# Nanobody variants against a YCII-related protein

The target is a YCII-related domain-containing protein from Micrococcales.

Target sequence: MTTYAVTYVYDARSAERDTHRPAHRGFLAGLYAAGVLLASGPVADGDMQGALLIIEAGSAEKVAAILDTDPFAVNDLVADRAITEWAVVFGPWSS

Starting nanobody, numbered sequentially: QLQLVESGGGLVQPGGSLRLSCEASGFTVGYYRTGWYRQAPGKQRELVAYIIWKDRTKYADSVKGRFTISRDNAKNTVYLQMNSLRPEDTAIYYCAKDSGLSYSLRFDYWGKGTPVTVSS

All structures and binding outcomes here are computed predictions rather than measurements.

## Step 1: R56P and Y103R

How do these binder changes compare with the reference, the best design so far, initially the starting nanobody?

Prediction: The variant ranks far worse and cannot be placed confidently. In the reference, CDR2's R56 forms a salt bridge with target D76, while CDR3's Y103 lies against target residues including V43 and M48. Proline may strain the loop, or arginine may suit that nonpolar patch poorly.

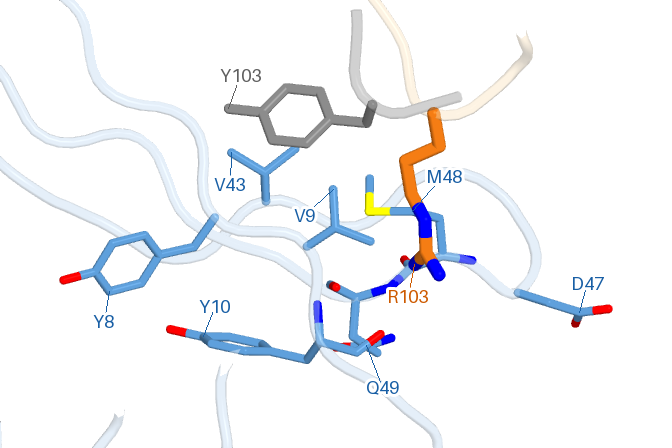
Y103R on the earlier design's pose near target V43 and M48, with the old side chain gray, the new orange and target residues blue. These views use one predicted model apiece and draw its polar contacts as dashes; only those that persist from model to model count as bonds in the text.

## Step 2: I52H and L101N

What happens when two aliphatic binder residues turn polar?

Prediction: Binding is far less likely, by the model, and no reliable pose emerges. Binder I52 normally rests against target D80, and binder L101 against target T84. Either change could spoil that fit.

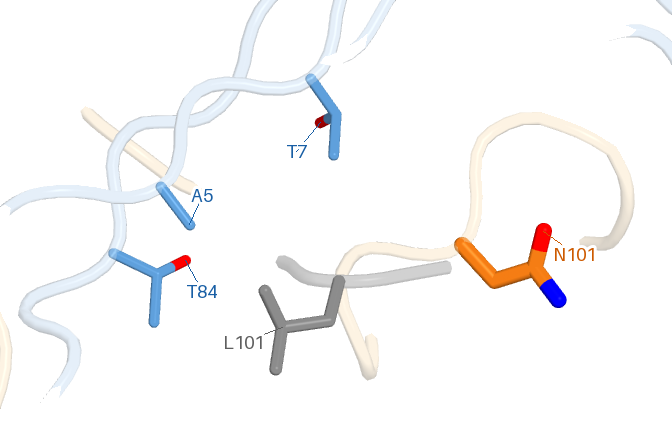
L101N on the earlier design's pose, near target A5, T7 and T84.

## Step 3: K54H and L101T

How does histidine in CDR2 fare with threonine in CDR3?

Prediction: This is a much poorer predicted binder, with uncertain placement. Binder K54 only grazes target A73 and D76 in the reference. Threonine may cover target T84 less well than leucine, but neither change is isolated.

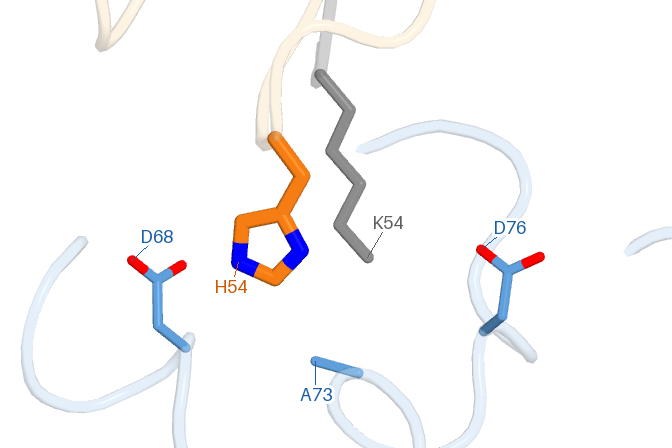
K54H beside target D68, A73 and D76.

## Step 4: Y31K and R56I

What follows from adding a charge to CDR1 and removing one from CDR2?

Prediction: The pair is predicted to diminish binding sharply, leaving no dependable pose. Binder Y31 ordinarily covers target A60, A64 and I83. Lysine could keep the backbone hydrogen bond to I83 but probably replaces the ring poorly, and R56I may also contribute.

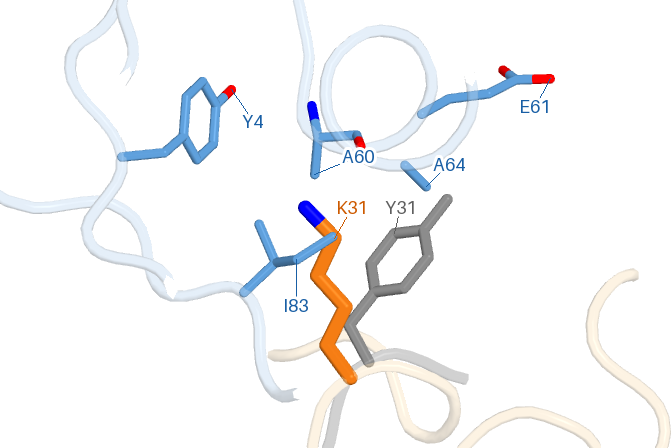
Y31K on the earlier design's pose, near target A60, A64 and I83.

## Step 5: W53F and R56G

What does shrinking two CDR2 side chains do?

Prediction: The result is far inferior by the score, and its pose is unresolved. In the reference, binder W53 leans on target V78, D80 and R81, while binder R56 hydrogen-bonds to the backbone of target V78 and A79. Glycine's flexibility may unsettle this loop, though the two changes are not separated.

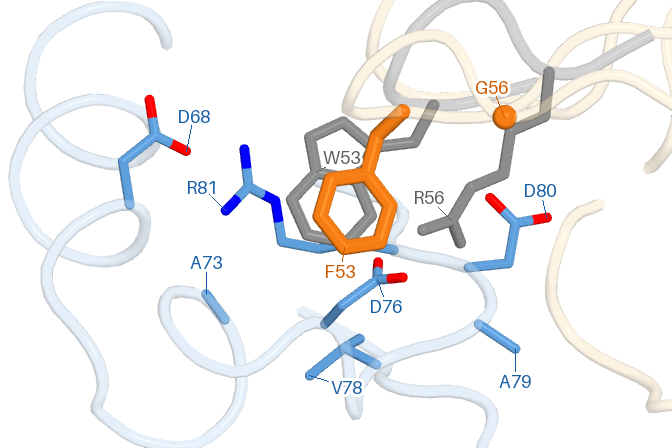
W53F and R56G near target D76, V78, D80 and R81.

## Step 6: I52N

How does an amide compare with the binder's isoleucine?

Prediction: It ranks worse. N52 trades packing against target D80 for hydrogen bonds to D80 and the target's A79 backbone. Binder Y31 and K54 gain bonds to the target backbone, but binder R56 loses its bond to A79 and binder Y32 leaves target T84. The new bonds may not repay the cost of stripping water from an amide.

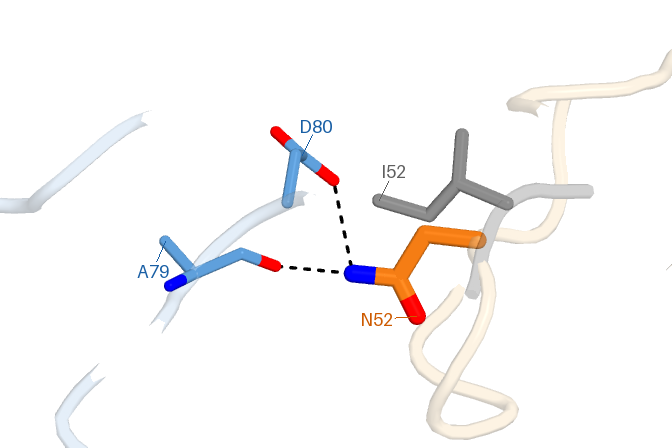
I52N beside target A79 and D80.

## Step 7: W53D and Y103A

What comes of exchanging two binder rings for small side chains?

Prediction: By the model, this variant is much less likely to bind, and it has no trustworthy pose. Aspartate may be repelled by target D80, which the tryptophan touches, and alanine probably cannot fill tyrosine's place against target V43 and M48.

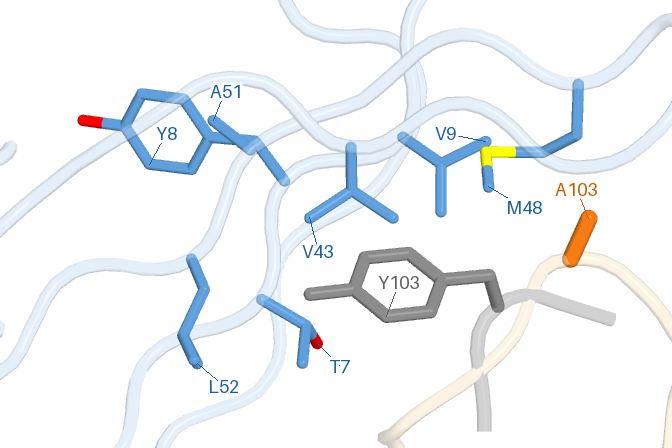
Y103A on the earlier design's pose, near target T7, V43 and M48.

## Step 8: Y32H

What is the effect of histidine at this CDR1 position?

Prediction: The change is predicted to boost binding. H32 keeps tyrosine's contact with target T84 and adds a hydrogen bond to the backbone of target I83, which may explain the gain. This design becomes the reference.

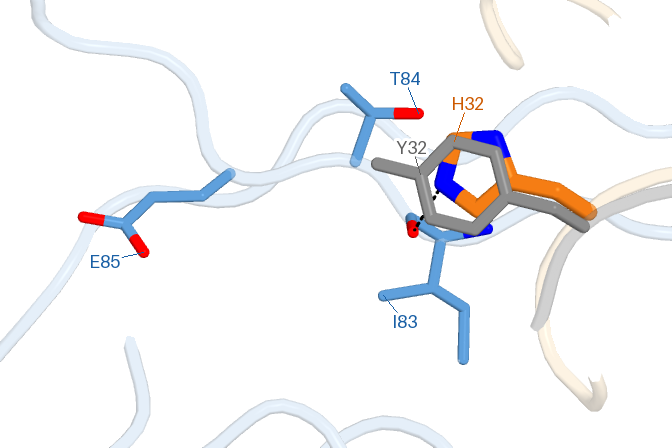
Y32H beside target I83, T84 and E85.

## Step 9: W53R and Y103R

How do two arginines fare in place of binder aromatics?

Prediction: They rank far worse, giving no credible pose. The reference rings meet nonpolar side chains, W53 at target V78 and Y103 at target V43 and M48. Charged groups may fit poorly there despite the target's nearby aspartates.

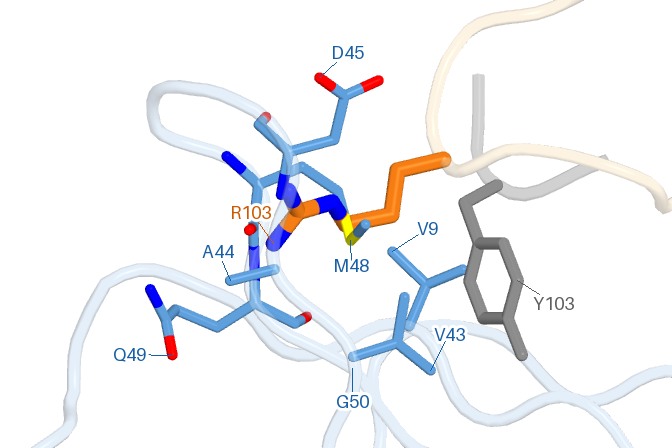
Y103R on the earlier design's pose, near target V43, D45 and M48.

## Step 10: W53F and R56T

What if phenylalanine at binder position 53 comes with threonine at 56?

Prediction: The variant ranks about level, so the reference stays. F53 preserves the packing against target V78, D80 and R81, while T56 makes no lasting contact. Arginine's salt bridge to target D76 thus seems dispensable here, suggesting that step 5 reflects glycine's effect on the loop.

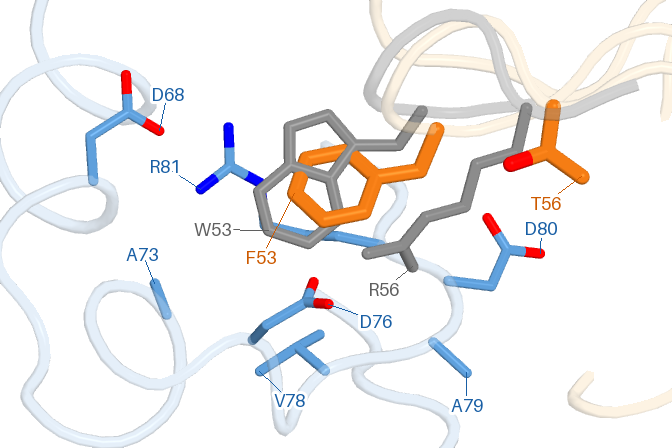
W53F and R56T near target D76, V78, D80 and R81.

## Step 11: G100S

What does adding a small side chain in CDR3 do?

Prediction: Serine makes a poorer predicted binder. It touches target T84, but glycine's backbone hydrogen bond to target T7 is gone. That bond may need a backbone shape that glycine adopts more easily.

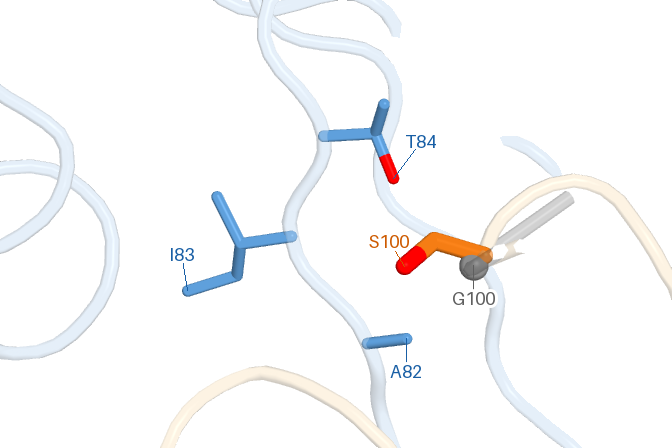
G100S beside target A82, I83 and T84.

## Step 12: R56H and S99G

How does histidine in CDR2 combine with another glycine in CDR3?

Prediction: By the score, the combination is far inferior, with no settled pose. It replaces the arginine paired with target D76 and a serine that only brushes target T84. Given step 10, the lost salt bridge seems an insufficient explanation; histidine may fit badly, or glycine may loosen CDR3.

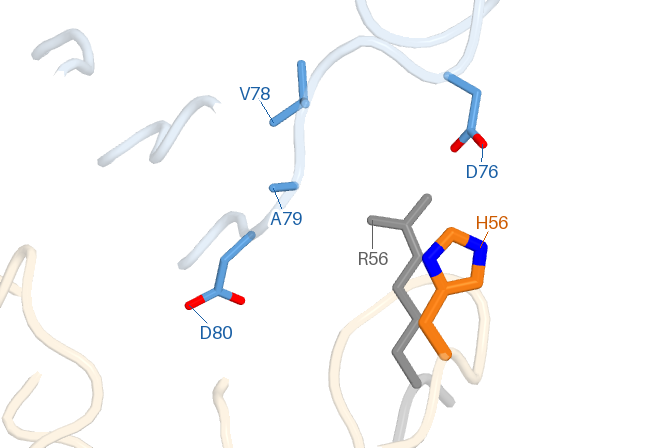
R56H near target D76, V78 and A79.

## Step 13: W53F and S104R

What happens when W53F accompanies an arginine in CDR3?

Prediction: This design is more likely to bind, by the model, and becomes the reference. F53 retains tryptophan's contacts. Where serine had no stable partner, R104 forms a salt bridge with target D45 and hydrogen-bonds to its backbone. Binder R33 also gains a bond to target T7. The new charge pair plausibly helps, although neither change is tested alone.

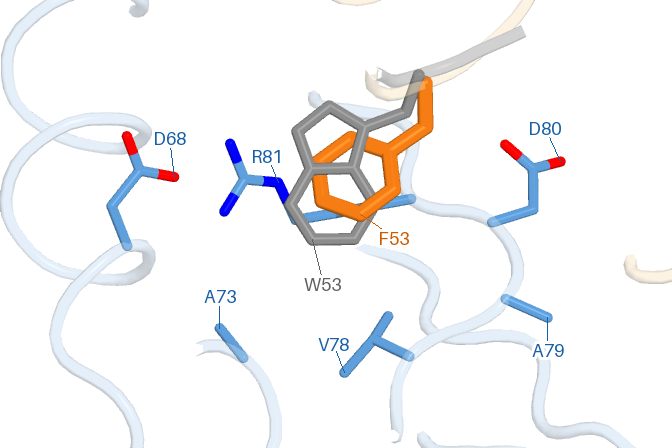
W53F beside target V78, D80 and R81.

## Step 14: R33L and G100S

What results from leucine in CDR1 together with G100S?

Prediction: The pair is predicted to diminish binding greatly, and placement becomes uncertain. Leucine cannot reproduce R33's salt bridge with target D80 or its side-chain hydrogen bonding. G100S alone costs less in step 11, where it loses the bond to target T7, so R33L probably adds to the damage.

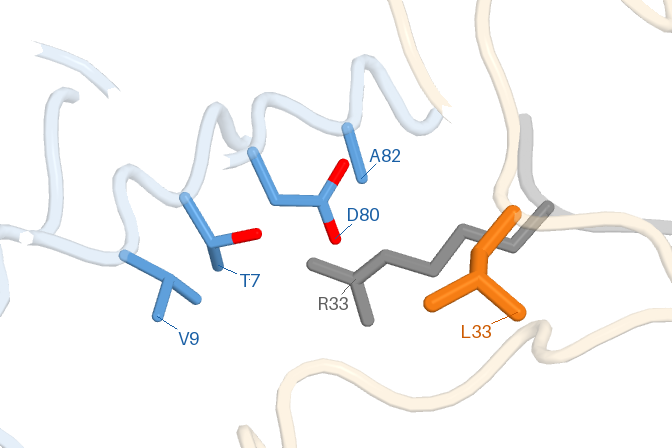
R33L near target T7 and D80.

## Step 15: L101K

How does lysine compare with this CDR3 leucine?

Prediction: It ranks far worse. K101 still meets target T84, but binder Y103 loses target T7 and A51, and both it and binder R104 now press against target D45. The charge may disturb how the loop sits, though these contacts do not clearly explain so large a drop.

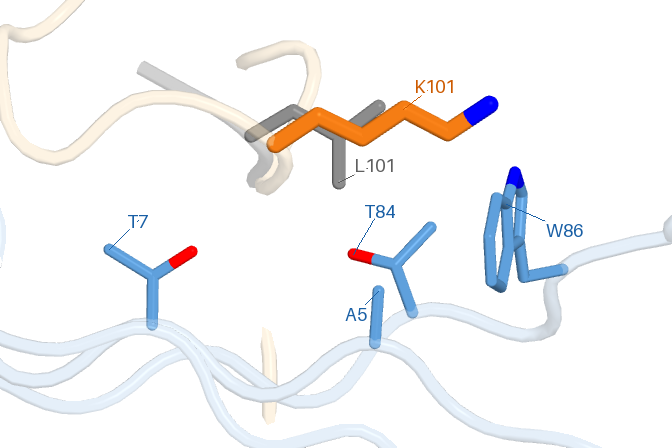
L101K near target T7, T84 and W86.

## Step 16: H32V and Y103L

What follows when two binder rings become branched aliphatic side chains?

Prediction: The variant is superior by the score and becomes the reference. V32 gives up histidine's bond to target I83 and only skims that strand. L103 keeps target V43 and M48, exchanging T7 and A51 for A44, D45, Q49 and G50.

Binder F53 gains a backbone hydrogen bond to target D80, and binder R104 settles against target D45 and M48, while binder R33 loses its bond to T7. Leucine may seat CDR3 more snugly, but the credit belongs to the pair.

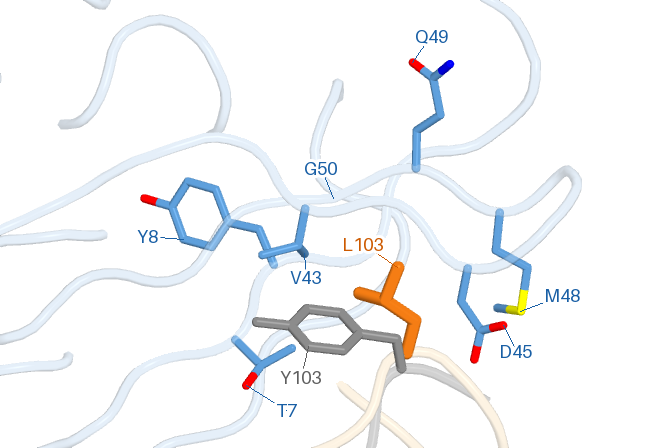
Y103L near target V43, D45, M48, Q49 and G50.

## Step 17: R104Y

What does tyrosine do in place of this CDR3 arginine?

Prediction: It yields a poorer predicted binder, so the reference stands. Y104 keeps the packing against target D45 and M48 and the bond to D45's backbone. The salt bridge disappears, suggesting that the charge itself matters.

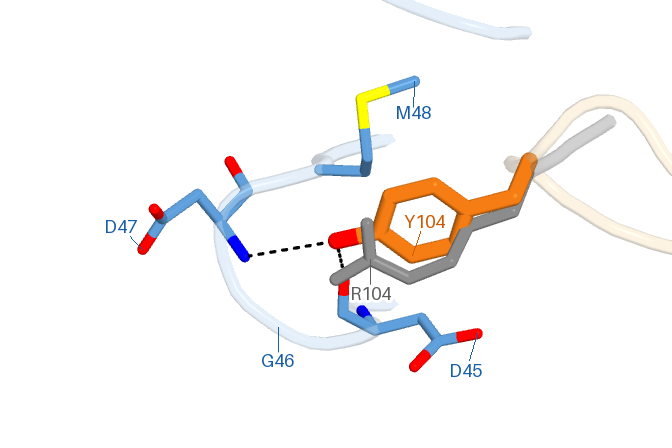
R104Y beside target D45 and M48.

## What the predictions favor

The best design comes from step 16. It carries Y32V, W53F, Y103L and S104R relative to the start, and ranks far better.

Final sequence: QLQLVESGGGLVQPGGSLRLSCEASGFTVGYVRTGWYRQAPGKQRELVAYIIFKDRTKYADSVKGRFTISRDNAKNTVYLQMNSLRPEDTAIYYCAKDSGLSLRLRFDYWGKGTPVTVSS

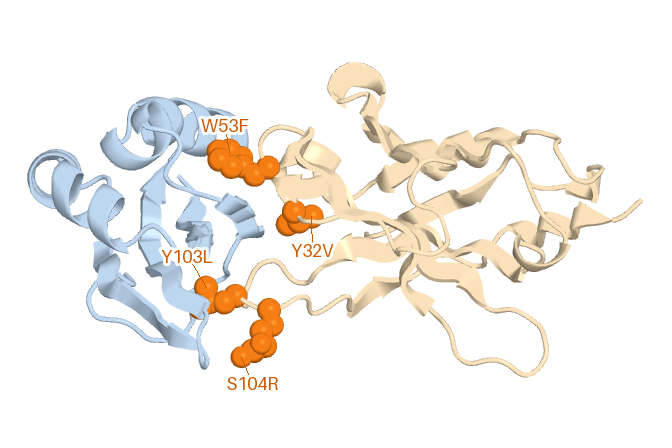
The final complex, with the target pale blue, the binder pale orange and side chains that differ from the start as orange spheres.

The predictions favor positive charges facing the target's aspartates, especially binder R33 at D80 and binder R104 at D45. Binder K54 and R56 both pair with target D76, although threonine at 56 is tolerated alongside F53.

Around these charges, they favor nonpolar packing: binder Y31 against the target helix at A60 and A64, isoleucine at binder position 52, an aromatic ring at 53, and leucines at 101 and 103 against target T84 and the V43/M48 patch, respectively. Glycine at binder position 100 preserves the backbone bond to target T7.

In the binder, the predictions argue against polar replacements at 52 and 101, serine at 100 and loss of the charge at 104. With less certainty, because the changes come in pairs, they also disfavor charges at 31, 53 or 103, removal of R33, and proline, glycine, isoleucine or histidine at 56.